# Mutating a minibinder against a bacterial nucleotidyl transferase domain protein

The target was a bacterial polymerase nucleotidyl transferase domain-containing protein.

Target sequence: MGTKHQIFPTKELLDQNRSEIREICRRYAVHSLRLFGSIALGKGHRDSDIDILVRFKRPVGFFHLVRLERELSKLLGVTVDLVTEKSLSPYIRTQVMASSRVLYESA

Starting binder: QGPSIKEQIREILDILEMMGAEDLDELRDRAEESDEDVAERLEMLAELMEELEEEPFDYFNEEEISRRLRRIMRKIEEAREAMA

This is the structural model for those sequences.
């Protein structure tokens, strides 16, 4: 009888994988990742997505964005939802920035 | 009403992963290993994907991008059927 561990989307999960997250970000030309939403506020549930705001060093296409999202999700074993500033409605952008925490930033 | 651009791309990439062709290089390698009909379809798919992957998402309106993604999905379905 096999009961699998459920990977819980937490800030600690992100911290445990920081080295690999940095490596992936370098390959995808990421300028910065900011954690926001329920996980950033410490209010996540086992089914919560990890919401991340991404900025890139150069203009990129939608496949680039989704490939990065998929690699992060595979690394962490939980669903990651990447969002760009342009995809945020003006009405919620202030809330996102207020709750956000830097997860990665390039020099 | 229809699926978002990200949802369409997630579906495309999920199917490509199942086919063992996650990026353009692998897709073209797979074409070289395939019979003529499958190879032709995979090369067309690679060309459509390359065009879209090289263009920043600020370049196109969402309707145009969605039309190109639907064409890619149809080419994937055709390639899978030829491989079956």
């Amino acid at each position: 009888m096999g009961t699998k561990h459920q990977i819980f989307p937490t800030k600690e999960l992100l911290d445990q994988n920081r080295s690999e997250i940095r490596e992936i970000c370098r390959r995808y030309a990421v300028h910065s990742l900011r954690l926001f939403g329920s996980i950033a506020l410490g209010k996540g549930h086992r089914d919560s997505d990890i919401d991340i705001l991404v900025r890139f060093k150069r203009p990129v296409g939608f496949f680039h964005l989704v490939r990065l999202e998929r690699e992060l999700s595979k690394l962490l074993g939980v669903t990651v939802d990447l969002v760009t500033e342009k995809s945020l409605s003006p009405y919620i952008r202030t809330q996102v920035m207020a709750s956000s925490r830097v997860l990665y930033e390039s020099a | 009403q229809g699926p978002s651009i990200k949802e369409q791309i997630r579906e495309i990439l999920d199917i490509l992963e199942m086919m063992g062709a996650e990026d353009l290089d692998e897709l073209r390698d797979r074409a070289e290993e395939s019979d003529e009909d499958v190879a032709e379809r995979l090369e067309m798919l690679a060309e459509l994907m390359e065009e879209l992957e090289e263009e920043p998402f600020d370049y196109f309106n969402e309707e145009e991008i969605s039309r190109r993604l639907r064409r890619i999905m149809r080419k994937i379905e055709e390639a899978r059927e030829a491989m079956a």

All structures, and every verdict on whether a mutation helped, hurt or preserved binding, came from computation rather than measurement.

## I5A+L52K+P56I

This variant was predicted to bind far more weakly than the starting design, which remained the template (the best design so far). Binder I5, in helix 1, had packed against target F62, binder L52, in helix 3, against target F63, and the binder's loop residue P56 against target P59. The variant could not be placed reliably on the target, so its contacts were unknown. Shrinking one hydrophobic side chain and charging another may have spoiled the packing, but no single mutation could be blamed.

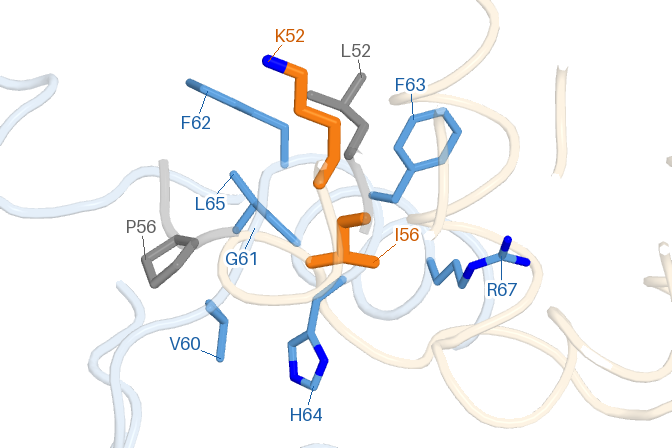
P56I and L52K, laid onto the earlier pose near target F62, F63 and H64, with old side chains gray, new ones orange and target residues blue. Only one of the repeated predictions is pictured each time, with dashes for its possible hydrogen bonds; a bond that most other predictions lack is treated as absent in the text.

## I9V

The predicted effect was neutral, and the template was kept. Valine is one methylene shorter than isoleucine, yet from helix 1 it still reached target F62, F63 and V66. The extra carbon appeared dispensable.

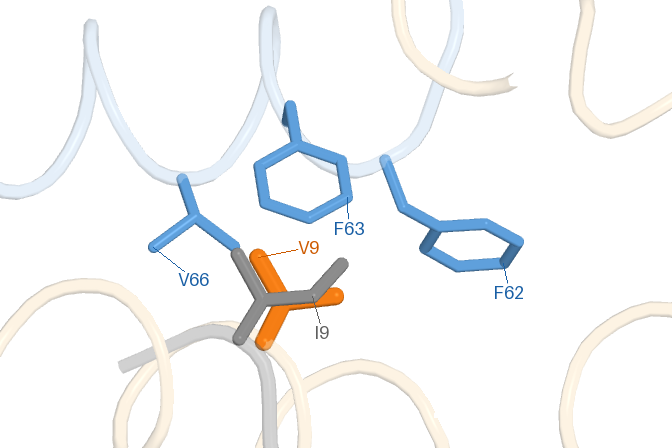
I9V beside target F62, F63 and V66.

## L45I+F60Y

The modelled interaction got stronger, and this variant became the template. Binder position 45, in helix 3, had no steady contact with the target as either residue. In the binder's loop, F60 had also lacked one, whereas Y60 packed against target F62. Tyrosine offers an aromatic ring with a polar tip, which could suit the edge of a hydrophobic patch, although an indirect contribution from L45I could not be excluded.

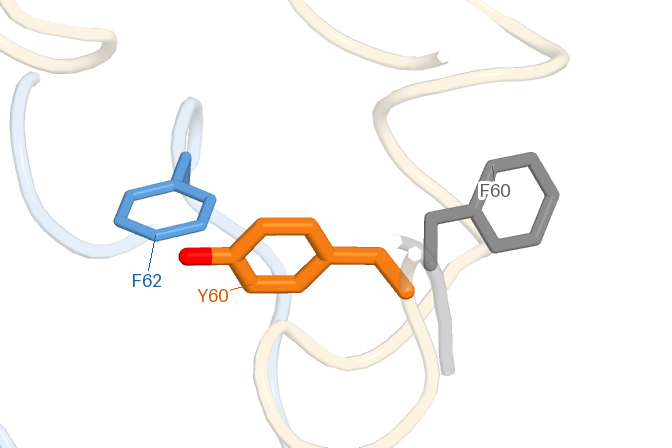
F60Y beside target F62.

## I9V+D58E

Predicted binding stayed about the same, so neither mutation was kept. Binder V9 again preserved the contacts of isoleucine. In the binder's loop, D58 had only grazed target K86, and the longer E58 merely brushed target P59, V60 and K86. Extending the acid produced no firm charge pair.

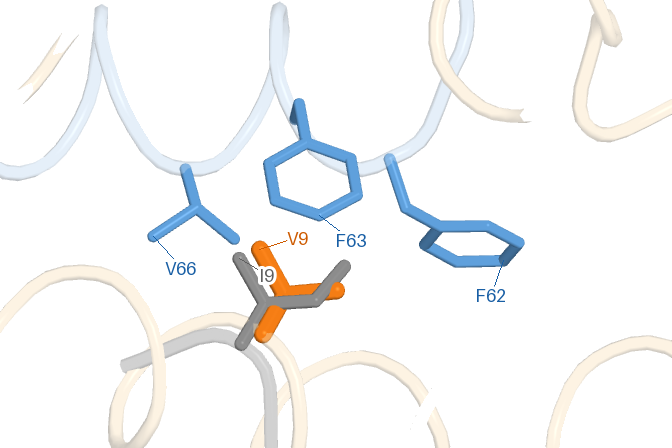
I9V with target F62, F63 and V66.

## I5E+E17F

The predicted effect was strongly negative, and the template stood. In helix 1, binder E17 had formed salt bridges with target R70 and K74, while the uncharged F17 scarcely reached R70. Binder E5 still lay against target F62, but put a charge where isoleucine had offered a hydrocarbon surface. Binder Y60 also lost its contact with that ring. Either mutation could have been costly.

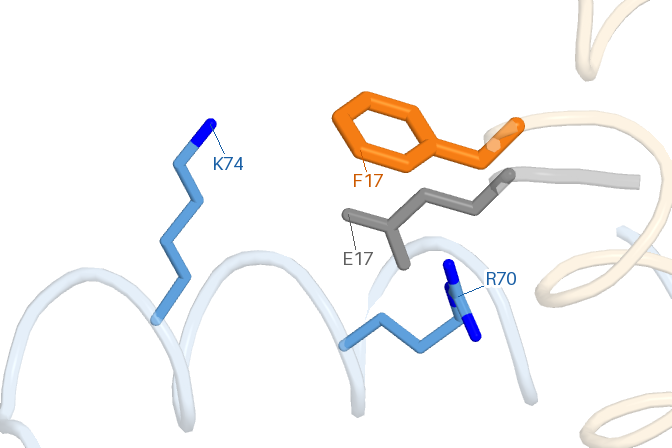
E17F near target R70 and K74.

## I9V+L52V+E53D

This variant was predicted to bind more tightly, and all three mutations entered the template. Binder V9 and V52 preserved the packing of their larger predecessors. The clearest change was at binder position 53, in helix 3. Glutamate had packed on target F63 and formed a salt bridge with target R67. Aspartate instead packed on target G61 and F63 and hydrogen-bonded to the backbone of target F62, F63 and H64.

Those three residues begin a helix, where backbone NH groups lack their usual partners, and a short carboxylate is well suited to capping them. This was a plausible source of the gain, though E53D was never tested alone.

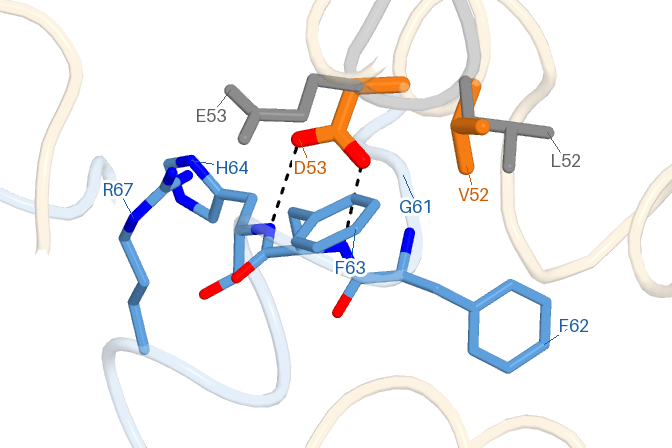
E53D and L52V near target G61, F62, F63, H64 and R67.

## L13E

The modelled interaction was essentially unchanged, and the template kept its leucine. Binder L13, in helix 1, had packed against target F63, V66 and R70. Glutamate retained F63 and R70, lost V66 and added a salt bridge with target R67. The new charge pair may have offset the lost packing at this border between hydrophobic and basic surface.

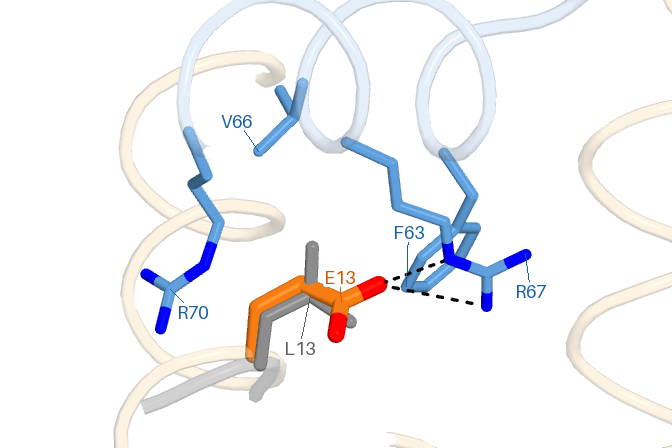
L13E among target F63, V66, R67 and R70.

## E17D+I72F

Much weaker binding was predicted, and both mutations were dropped. Binder D17 kept the negative charge but made only glancing contact with target R70, losing the salt bridges to R70 and K74. This suggested that reach mattered as well as charge. Binder F72, in helix 4, packed on target F63 as isoleucine had, although its bulk may also have strained the fit.

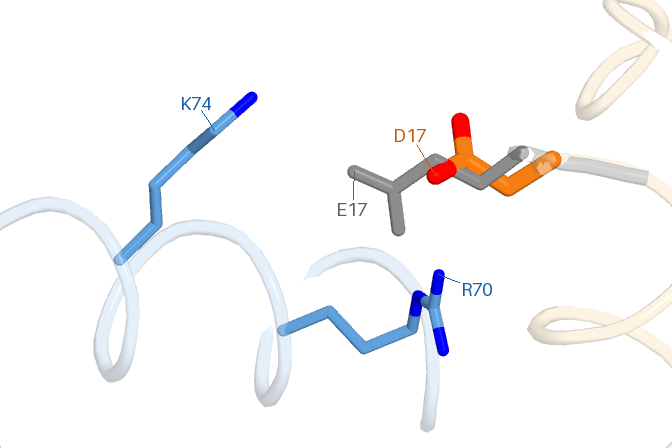
E17D near target R70 and K74.

## I12E+L13I+Y59R

The modelled interaction became far weaker, leaving the template in place. In helix 1, binder E12 still touched target F63, and binder I13 kept the partners of leucine. In the binder's loop, R59 lost the faint contact tyrosine had made with target K86. These small shifts did not explain so large a drop. One possibility was the cost of burying the charge of E12 against an aromatic ring.

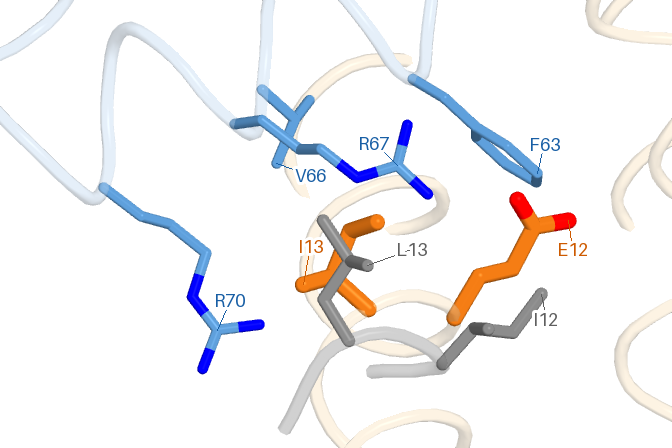
L13I and I12E near target F63, V66, R67 and R70.

## K6Y+M49F

Here the predicted effect was strongly negative, and the variant was set aside. Binder K6, in helix 1, had packed on target F62, formed salt bridges with target E69 and D81, and hydrogen-bonded to the backbone of target L82. Tyrosine packed on target F62, L65 and V66 but made none of those polar bonds. Binder F49, in helix 3, touched target F63 as methionine had. Losing the lysine's network seemed the likelier cause, though crowding by F49 remained possible.

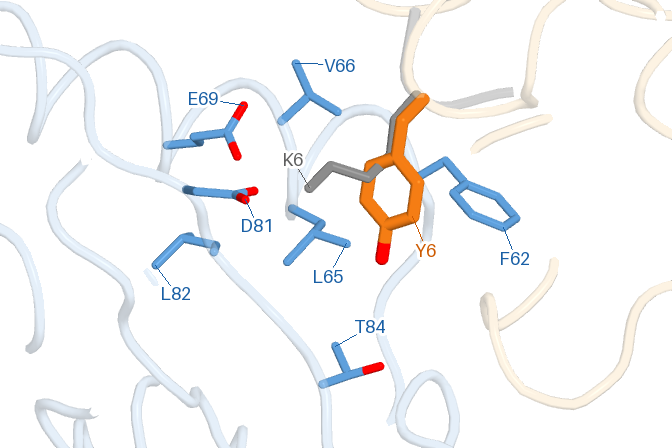
K6Y near target F62, L65, V66, E69, D81 and L82.

## V52Y

This single mutation was predicted to weaken binding greatly and was not adopted. Binder V52 had packed against target F63, whereas tyrosine found no steady partner on the target. Binder F57 also lost target F56, and binder Y60 lost target F62. The ring was probably too large for a space that had accepted leucine and valine, and so disturbed the neighbouring loop.

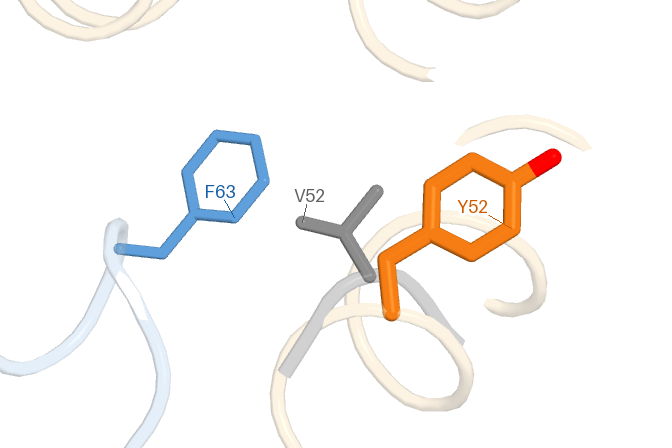
V52Y beside target F63.

## L13P+E22Q+Y60F

The modelled interaction got weaker, so the template was retained. Binder P13 kept target F63 and R70 but lost V66, and proline tends to distort a helix. The binder's loop residue E22 had formed salt bridges with target R70 and K74, while the neutral Q22 only grazed K74. Binder F60 packed on target F62 just as tyrosine had, showing that this contact did not require the hydroxyl. The three effects could not be separated.

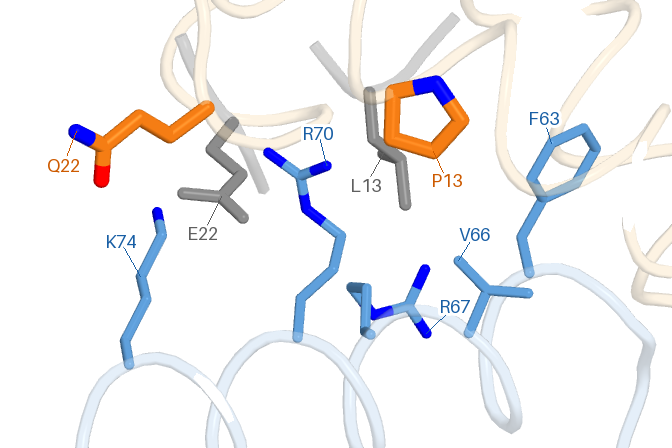
L13P and E22Q near target F63, V66, R67, R70 and K74.

## L13S+D53P

The variant was predicted to bind much more weakly and was discarded. Binder S13 gave up the packing of leucine, leaving only a backbone hydrogen bond to target R70. Binder P53, with no carboxylate, lost the bonds to the start of the target helix and hardly reached target F62. Binder F57 also lost its backbone bond with target V60. The loss was consistent with an important cap, but the serine may have shared the blame.

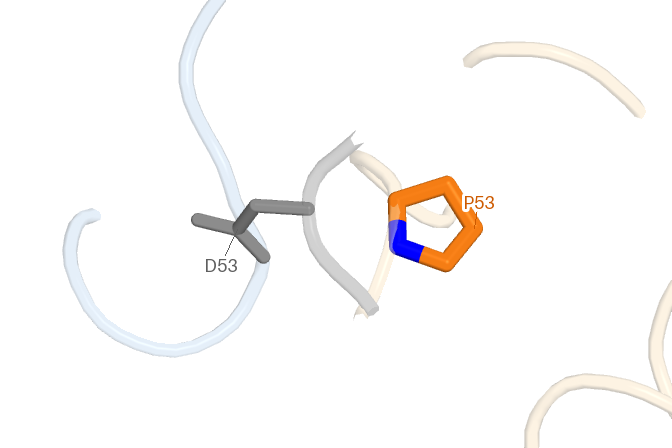
D53P, with the old binder laid onto the new pose and no target residue close enough to be drawn.

## F57Y

The predicted effect was negligible, and the template did not change. The binder's loop residue F57 had packed on target F56, V60, G61, F62, L65 and T84. Tyrosine lost G61 and L65 but kept the rest, along with the backbone-to-backbone hydrogen bond to target V60. The added hydroxyl offered no evident advantage.

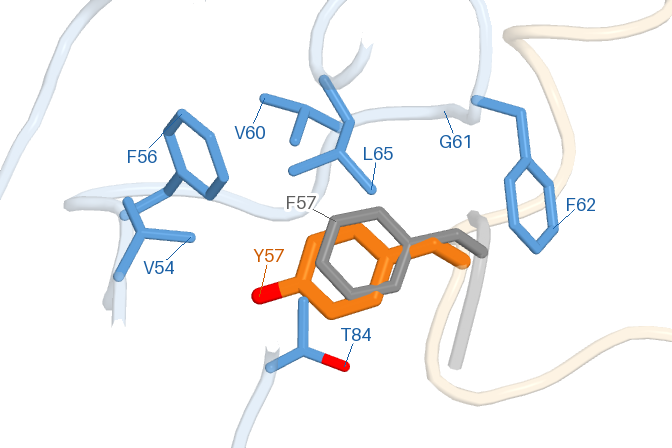
F57Y among target F56, V60, G61, F62, L65 and T84.

## F57V

Tighter binding was predicted, and this variant became the template. Binder V57 kept the backbone bond with target V60 and packed on target V60, G61, F62 and L65, while giving up F56 and T84. Lost contacts could not explain a gain. Valine favors an extended backbone, so it may have steadied the pairing with target V60, or simply fitted more easily than either aromatic ring.

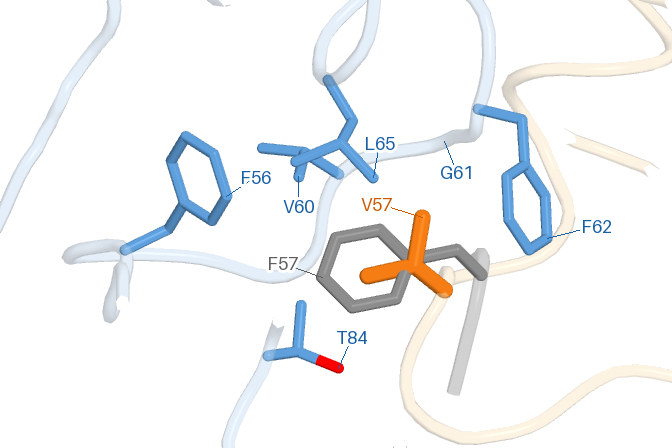
F57V among target F56, V60, G61, F62, L65 and T84.

## V9K

The modelled interaction got much weaker, and valine stayed. Binder K9 still touched target F62 and V66 but left F63, forming salt bridges with target E69 and D81 and a hydrogen bond to the backbone of target L82. Binder K6 lost its contacts with target F62, E69 and L82 and gained a salt bridge with target D49. The new lysine apparently displaced the existing one while vacating a hydrophobic site.

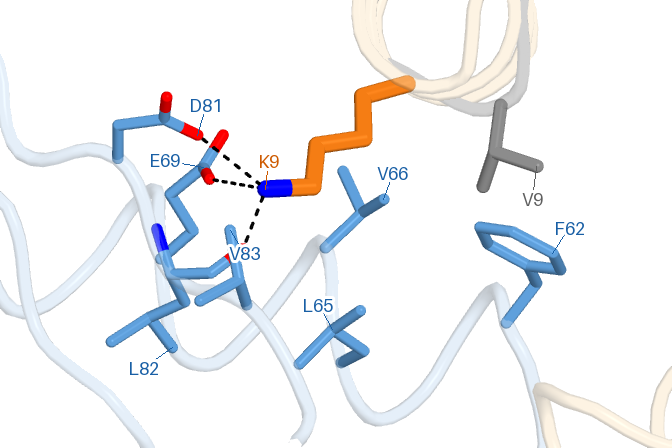
V9K, with the old binder laid onto the new pose, near target F62, V66, E69, D81 and L82.

## The resulting design

The best design overall was the F57V variant, carrying I9V+L45I+L52V+E53D+F57V+F60Y. It was predicted to bind far more tightly than the starting design, with a confidently modelled interface.

Final binder: QGPSIKEQVREILDILEMMGAEDLDELRDRAEESDEDVAERLEMIAELMEEVDEEPVDYYNEEEISRRLRRIMRKIEEAREAMA

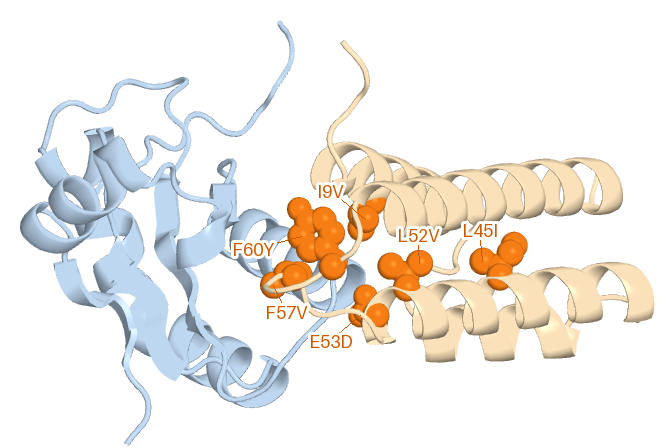
The final complex, with the target pale blue, the binder pale orange and side chains that differ from the start as orange spheres.

## What the predictions favor against this target

The predictions favored a close hydrophobic fit around target F62, F63 and V66, supplied by binder I5, V9, I12, L13, M49, V52, L69 and I72, with an aromatic ring at binder position 60. Valine sufficed at binder positions 9 and 52, and beat both aromatic residues at binder position 57, whose backbone paired with target V60.

Around this patch, they favored precisely placed charges. Binder D53 capped the target helix at F62 to H64, binder K6 and R10 met target E69 and D81, and binder D14, E17 and E22 faced the basic surface of target R70 and K74. Binder position 13, on the border, accepted leucine or glutamate.

The clearest things to avoid were tyrosine at binder position 52 and lysine at binder position 9. Combined mutations also argued, less conclusively, against charges at binder positions 5, 12 and 52, proline at the helical positions 13 and 53, and replacing binder K6 or E17.